Designing an antibody against a Flavobacterium carboxypeptidase-like regulatory domain

The target is a Flavobacterium protein containing a carboxypeptidase-like regulatory domain, and the binder is an antibody Fv.

Target sequence: MKNFLIALFLGLSAIVYSQNNLKGNVSNINKEKIKGVLVAIPELHKETTTDEFGNFKFDKLASGSFSIIFSHPNYDGYTSIVVLNKKENSYDVVLLEEHTKK

Starting antibody, with each chain numbered sequentially: VH: EVQLVESGGGLVKPGGSLKLSCTASGFTVYDYSMSWVRQTPEKRLEWVAFILKKLDVSYYPDTVKGRFTISRDNAENTLYLQMSSLKSEDTAIYYCARSEDFTLAYWGLGTTLTVSS VL: DIQMTQSPSSLSASLGGRVTITCKASQDIADDLAWYQHKPGKGPRLLIHYASTLQPGIPSRFSGSGSGRDYSFSISNLEPEDVATYYCLQLFYPYSFGAGTKLELK

The two are predicted to dock like this:
């Protein structure tokens, strides 16, 4: 009588960095850098804005998968998921100009 | 000078609803992420709602998710907490707080909600 | 969810004395911890952020230290105005507070 219990280890014990850094750059379709973009990770209650070179940075974030939001008055909003599972993470975004005429 | 003044607390029966207000002065509520935090009768502090600056994006702990709604009225410079399906464990002093550098740096004086038969 | 274990729940100490309050996090919180003073009828007052950084206008007799999961808050040269309840708050993941420490003077 053969009893095989195959325990499937999913390996969900991800390598957890307790301090994940995230940086990136925001530009438009013409590759122009966009200053003043709100970049938010609302689940962590964290937000920042892009500098004059379109760069943003977060230091010492929790590990996990989180929503990230990019918002600027002159561009369509953009929402995605970032996975923070290593010490250095990068996320570059292209925003589309607002469709509605002013 | 930054000031936050909560109002709208009172006595409510279980299952009832109540809307709290937090009127701000010295800053524009639209420009800051804001939170509601409550102090229970046991003197515990519990975060209950968050709203992101400049957007209508909000988050809640599981204890109040689906029952509480944070919002703001930019014309009145006022933050709100709409509470429904109230339970006895929602009895607390409710504070609004403004984030600064990801820390809850400015708080109001609180308004008391009592949920009792 | 990050649990914060704050000790002790209450303290009694003499004027001019020193007290220490501790908070232990259920996981590493990368020094993203604040300390608050709370008096009845007032909102909580932020004393310390990032574990050890004293807020502007807060007397230097308040101090904080620690890292990883283990954090301490101390008040030296106790004054009557220090009678309050003190809380830690972690800000690394959606907010959670320690249970509080009520400080009384003998």
């Amino acid at each position: 009588m053969k009893n095989f219990l195959i325990a499937l280890f999913l390996g969900l014990s991800a390598i957890v960095y307790s301090q994940n850094n995230l940086k990136g750059n925001v530009s438009n379709i013409n590759k122009e850098k966009i200053k003043g973009v709100l970049v938010a990770i609302p689940e962590l209650h964290k937000e920042t804005t892009t500098d004059e070179f379109g760069n943003f940075k977060f230091d010492k974030l929790a590990s996990g998968s989180f929503s990230i939001i990019f918002s600027h008055p002159n561009y369509d909003g953009y929402t995605s998921i970032v996975v923070l599972n290593k010490k250095e993470n990068s996320y570059d975004v292209v925003l589309l100009e607002e469709h509605t005429k002013k | 000078e930054v000031q936050l003044v909560e109002s709208g607390g009172g006595l409510v029966k279980p299952g009832g609803s109540l809307k709290l207000s937090c009127t701000a002065s010295g800053f524009t509520v639209y420009d800051y992420s804001m939170s509601w935090v409550r102090q229970t009768p046991e003197k515990r502090l519990e975060w209950v709602a968050f709203i992101l600056k400049k957007l209508d994006v909000s988050y809640y702990p599981d204890t109040v998710k689906g029952r509480f709604t944070i919002s703001r009225d930019n014309a009145e410079n006022t933050l709100y907490l709409q509470m429904s399906s109230l339970k006895s464990e929602d009895t607390a002093i409710y504070y609004c707080a403004r984030s600064e550098d990801f820390t809850l740096a400015y708080w109001g004086l609180g308004t008391t909600l009592t949920v009792s038969s | 969810d990050i649990q914060m274990t704050q000790s002790p729940s209450s303290l009694s100490a003499s004027l001019g004395g020193r007290v220490t309050i501790t908070c232990k996090a259920s996981q590493d919180i990368a020094d993203d911890l604040a300390w608050y003073q709370h008096k009845p009828g007032k909102g909580p007052r932020l004393l310390i952020h990032y574990a050890s950084t004293l807020q502007p206008g807060i007397p230097s007799r308040f101090s904080g230290s620690g890292s990883g999961r283990d954090y301490s808050f101390s008040i030296s040269n106790l004054e009557p105005e220090d009678v309050a309840t003190y809380y830690c708050l972690q800000l690394f993941y959606p907010y959670s507070f320690g249970a509080g420490t009520k400080l009384e003077l003998k």

The site centres on the target's Leu38 to Glu47, which span strands and a short helix, flanked by a loop at Lys60 to Ala62 and another strand carrying Ile69. All structures and binding effects here are computed, not measured, and may be mistaken. Each step is compared with the best design so far, and its substitutions carry forward only where stated.

Problem: What happens with aspartate in place of light-chain Phe92 and asparagine in place of Tyr95, both in CDR-L3?

Solution: Predicted binding is much weaker. Phe92 rested on target Leu61 and Ala62, and Tyr95 on target His45, but the variant has no reliable pose. Two small polar groups probably cannot replace that aromatic surface, though either could be responsible.

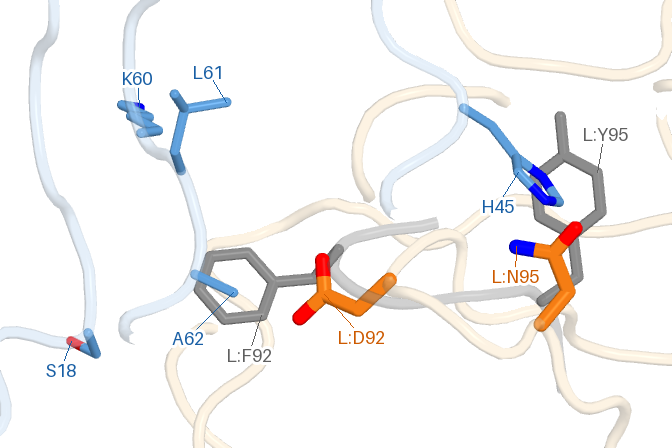
Light-chain Asp92 and Asn95 overlaid on the earlier pose near target His45, Leu61 and Ala62, with old side chains gray, new ones orange and target residues blue. In every panel, a dashed line is a polar contact in that particular model; the text follows the consensus of the predictions, so the two can differ.

Problem: What about arginine in place of light-chain Tyr93 and tryptophan in place of Tyr95?

Solution: Predicted binding is essentially unchanged. Tyr93 covered target Leu44, Ala62 and Phe66; arginine keeps Ala62 and hydrogen-bonds to the target's Ser63 backbone. Tryptophan still lies against His45, suggesting another aromatic can serve there.

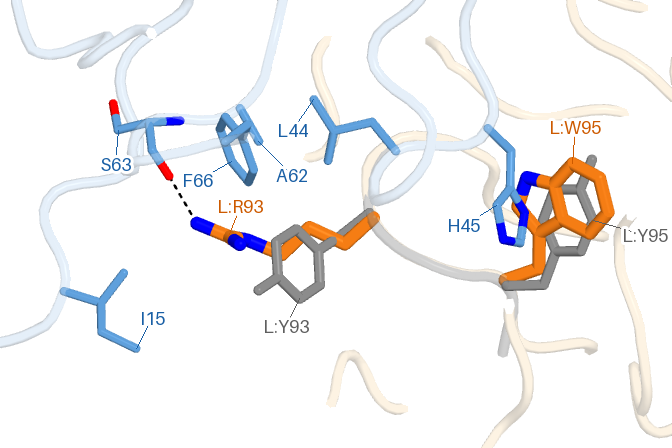
Light-chain Arg93 and Trp95 with target Leu44, His45, Ala62 and Ser63.

Problem: How does glutamate fare in place of light-chain Asp32, in CDR-L1?

Solution: Predicted affinity holds steady. Either acid forms a salt bridge with target Lys46. The backbone hydrogen bond from light-chain Leu91 to that lysine disappears at no evident cost.

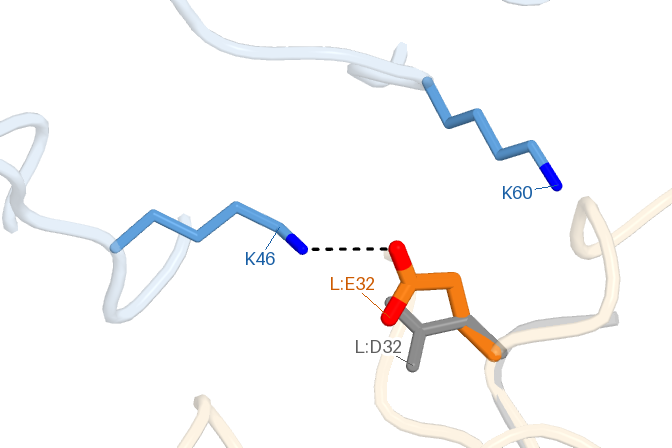
Light-chain Glu32 with target Lys46 and Lys60.

Problem: What does glycine do in place of light-chain Leu91, in CDR-L3?

Solution: Predicted affinity falls sharply, and no trustworthy pose emerges. Leu91 bonded to target Lys46 through its backbone, which glycine retains, so that contact does not explain the result. The side chain may support the loop's shape.

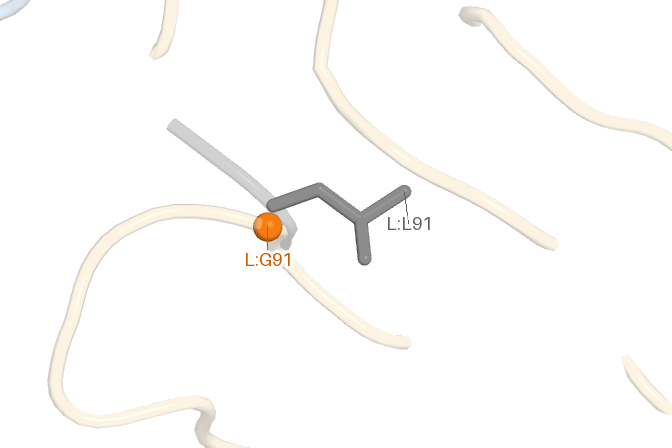
Light-chain Gly91 overlaid on the earlier pose.

Problem: What follows from tryptophan in place of light-chain Asp32 and isoleucine in place of Tyr93?

Solution: The variant is expected to be a weaker binder. It docks differently: Trp32 meets target Pro42 and Ile69, while Ile93 moves to target Leu38, Ser71 and Pro73. Losing the salt bridge to Lys46 may have unseated the original pose.

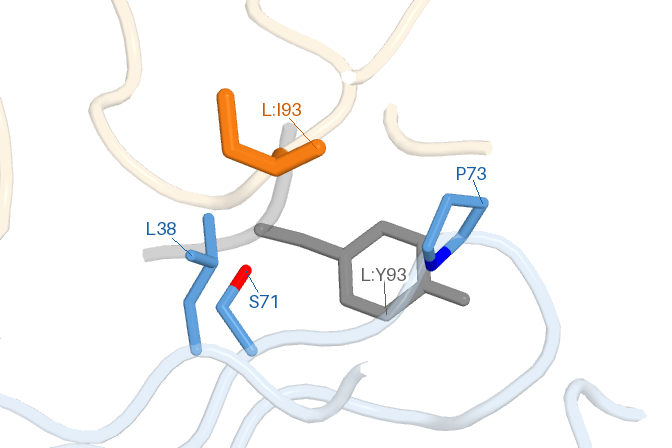
Light-chain Ile93 near target Leu38, Ser71 and Pro73, with the old binder overlaid on the new pose.

Problem: What about proline in place of heavy-chain Leu55, in CDR-H2, and serine in place of light-chain Asp32?

Solution: Predicted binding is greatly reduced. Leu55 touched target Leu38 and Ser71, and Asp32 paired with Lys46; now the antibody cannot be placed with confidence. Proline could distort its loop and serine removes the charge, so either might be the cause.

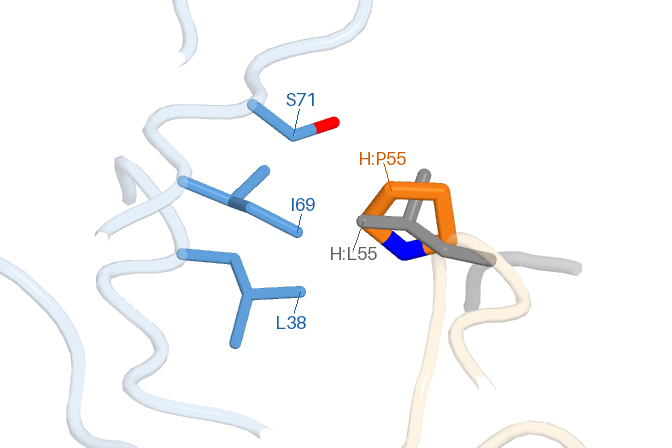
Heavy-chain Pro55 overlaid on the earlier pose near target Leu38, Ile69 and Ser71.

Problem: How do glutamine in place of heavy-chain Phe50 and isoleucine in place of Val57, both in CDR-H2, fare with phenylalanine in place of light-chain Leu91?

Solution: Predicted binding is weaker. Gln50 keeps the contact with target His45 and adds a hydrogen bond, but Ile57 holds only Ile69, losing Pro42, and Phe91 merely grazes Lys46. The new bond apparently cannot offset the other changes.

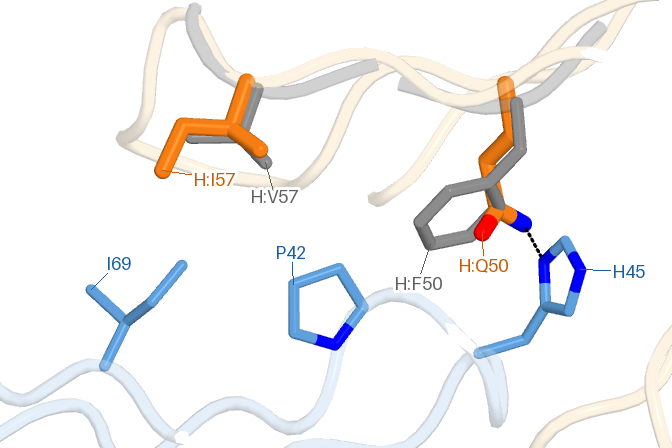
Heavy-chain Gln50 and Ile57 with target Pro42, His45 and Ile69.

Problem: What happens in the light chain with glutamate in place of Asp32, asparagine in place of Tyr93 and glycine in place of Pro94?

Solution: Predicted binding is improved, making this the best design so far. Glu32 keeps the salt bridge, Asn93 retains target Leu44 and Ala62 but releases Phe66, and Gly94, like proline, only brushes the target's helix. Glutamate alone was neutral, which points to the CDR-L3 pair. The contacts do not explain the gain, though a more flexible loop may settle better.

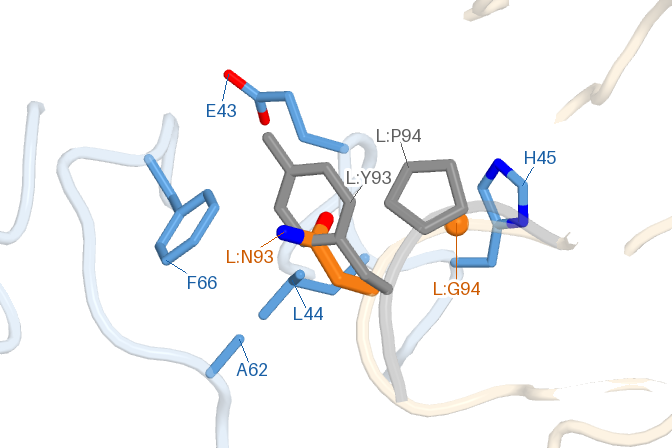
Light-chain Asn93 and Gly94 with target Glu43, Leu44, His45, Ala62 and Phe66.

Problem: What comes of leucine in place of both heavy-chain Lys53 (CDR-H2) and Phe102 (CDR-H3), plus tyrosine in place of light-chain Asp28 (CDR-L1)?

Solution: Predicted affinity stays about level. Leu53 keeps target Leu38 and Glu47, whereas Leu102 loses Glu47 and scarcely reaches Lys46. Tyr28 preserves a hydrogen bond to target Gln19 and trades Ser18 for Tyr17. These positions seem tolerant, unless gains and losses cancel.

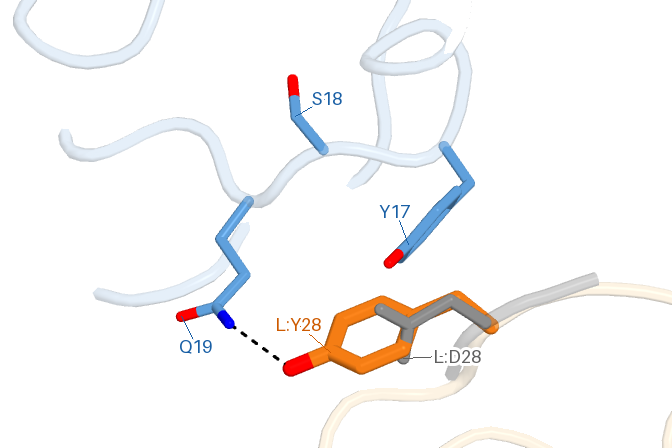
Light-chain Tyr28 with target Tyr17, Ser18 and Gln19.

Problem: What about phenylalanine in place of heavy-chain Leu55 and valine in place of light-chain Glu32?

Solution: A far weaker binder is expected. Phe55 adds target Ile69 to its contacts, though heavy-chain Val57 loses it. Val32 cannot pair with Lys46 and touches target Lys60 instead. Every variant lacking this acid has suffered, making it the likely cause, although each carried another substitution.

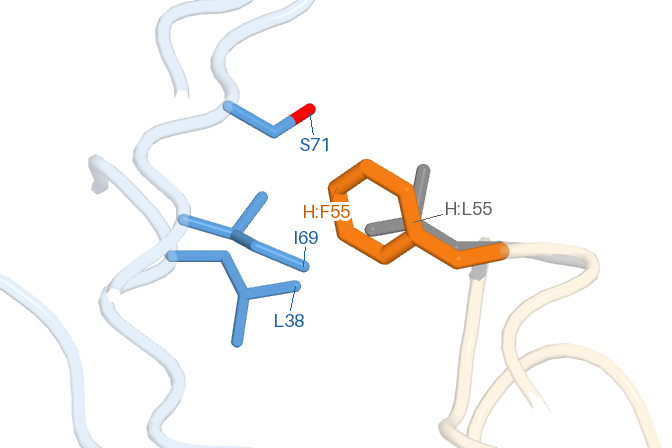
Heavy-chain Phe55 near target Leu38, Ile69 and Ser71, with the old binder overlaid on the new pose.

Problem: What does aspartate do in place of light-chain Glu32?

Solution: Predicted binding is about the same. The salt bridge to target Lys46 persists and the light-chain Leu91 backbone bond returns. Charge appears to matter more than length here.

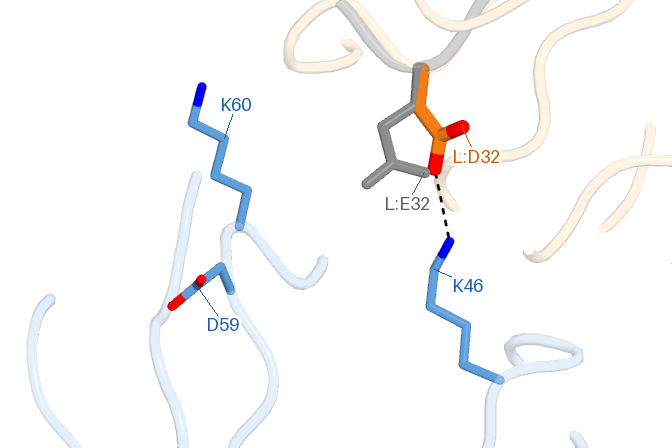
Light-chain Asp32 with target Lys46, Asp59 and Lys60.

Problem: How do proline in place of heavy-chain Ser33, in CDR-H1, and leucine in place of light-chain Asn93 fare?

Solution: Predicted affinity falls. Pro33 presses on target Glu47, which serine hardly touched in the best design so far, while Leu93 has only faint contact with Leu44 and Ala62. Looser packing, or a nonpolar ring beside a charge, could account for it.

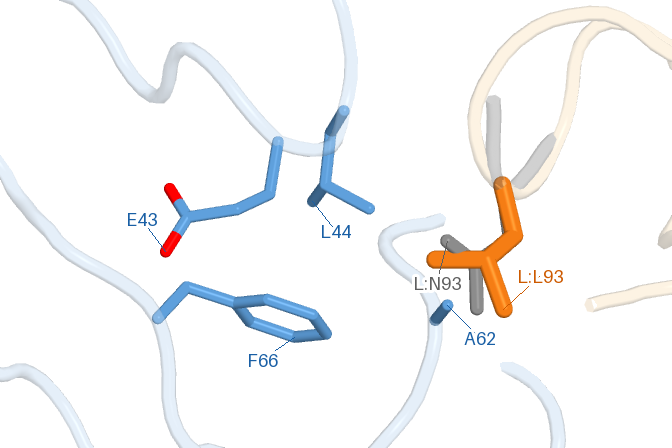
Light-chain Leu93 with target Leu44, Ala62 and Phe66.

Problem: What follows from glutamine in place of heavy-chain Leu52, in CDR-H2, and aspartate in place of light-chain Glu32?

Solution: Predicted binding is stronger, and both substitutions carry forward. Gln52 still meets target Ala40 but hydrogen-bonds to Glu47, where leucine only made contact, and heavy-chain Lys53 gains a salt bridge to that glutamate. Asp32 keeps Lys46 and was neutral alone, so the amide, a natural partner for a carboxylate, probably supplies the gain.

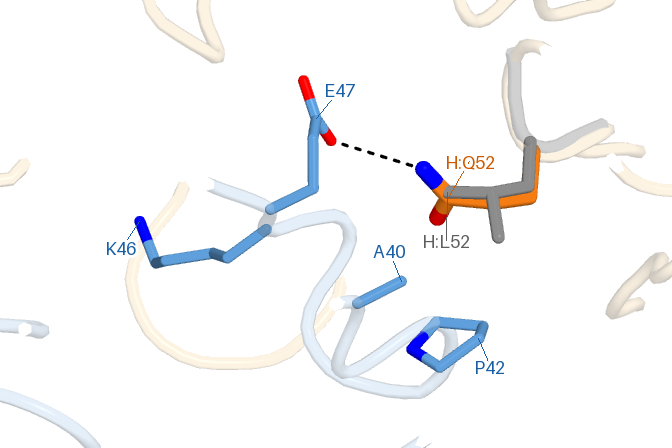
Heavy-chain Gln52 with target Ala40, Pro42 and Glu47.

Problem: What happens in CDR-H3 with threonine in place of heavy-chain Ser99 and asparagine in place of Phe102?

Solution: There is no clear change in predicted binding. Neither residue at 99 holds the target steadily. Asn102 stays against target Lys46 and replaces packing on Glu47 with a hydrogen bond to its backbone, apparently an even exchange.

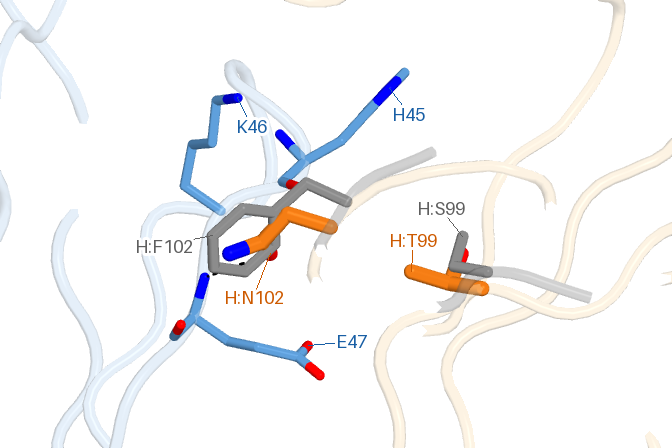
Heavy-chain Thr99 and Asn102 with target His45, Lys46 and Glu47.

Problem: What does asparagine do in place of heavy-chain Tyr59, in CDR-H2?

Solution: Predicted affinity rises, and this becomes the best design so far. Tyrosine leaned on target Pro42 and Glu43; asparagine gives those up and hydrogen-bonds to His45. A well-placed polar partner for the histidine seems worth more than the ring's packing.

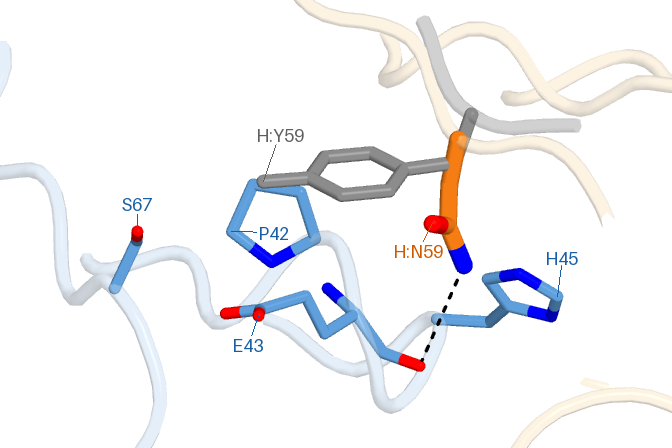
Heavy-chain Asn59 with target Pro42, Glu43 and His45.

Problem: How does methionine fare in place of light-chain Phe92?

Solution: Predicted binding is effectively unchanged. Methionine keeps target Ala62 and loses Leu61, suggesting that a sizeable nonpolar side chain suffices without a ring.

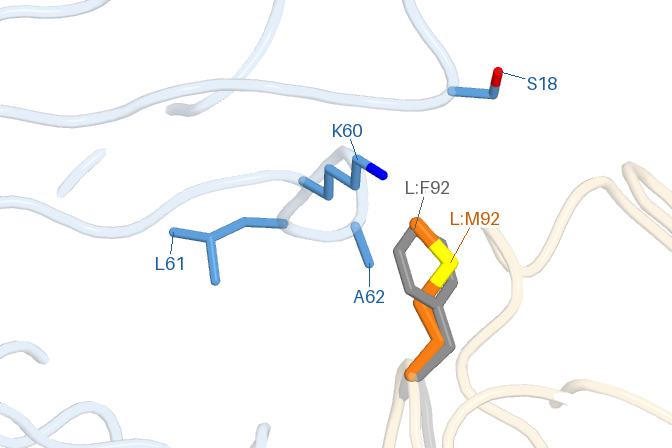
Light-chain Met92 with target Lys60, Leu61 and Ala62.

The best design overall carries heavy-chain Gln52 and Asn59 with light-chain Asn93 and Gly94. It has a confidently modelled interface and is predicted to bind far more strongly than the starting antibody.

Final sequence: VH: EVQLVESGGGLVKPGGSLKLSCTASGFTVYDYSMSWVRQTPEKRLEWVAFIQKKLDVSNYPDTVKGRFTISRDNAENTLYLQMSSLKSEDTAIYYCARSEDFTLAYWGLGTTLTVSS VL: DIQMTQSPSSLSASLGGRVTITCKASQDIADDLAWYQHKPGKGPRLLIHYASTLQPGIPSRFSGSGSGRDYSFSISNLEPEDVATYYCLQLFNGYSFGAGTKLELK

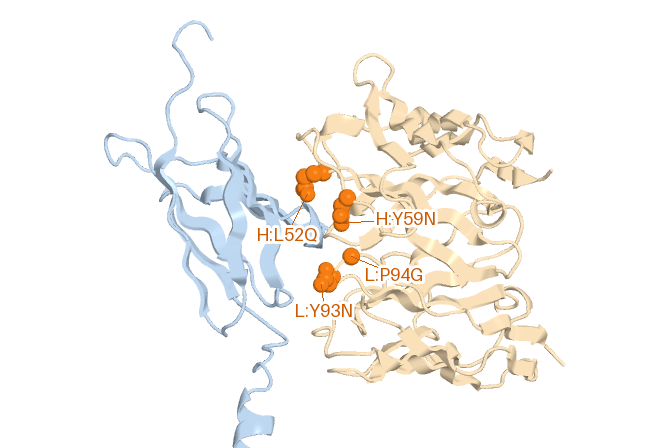
The final complex, with the target pale blue, the binder pale orange and side chains that differ from the start as orange spheres.

The predictions favor a binder built around the target's His45, Lys46 and Glu47. For His45, they favor surrounding aromatics at heavy-chain 47 and 50 and light-chain 95, plus a hydrogen bond from heavy-chain Asn59. For Lys46, they favor either acid at light-chain 32, and for Glu47, glutamine at heavy-chain 52, accompanied by Lys53.

Around that core, the favored design keeps nonpolar heavy-chain Leu55 and Val57 over target Leu38, Pro42 and Ile69, phenylalanine or methionine at light-chain 92 against target Ala62, and the light-chain Asn93 and Gly94 pair. The predictions argue most directly against glycine at light-chain 91. On evidence from combined substitutions, they also discourage removing the acid at light-chain 32, making light-chain 92 and 95 both small and polar, and putting proline at heavy-chain 33 or 55.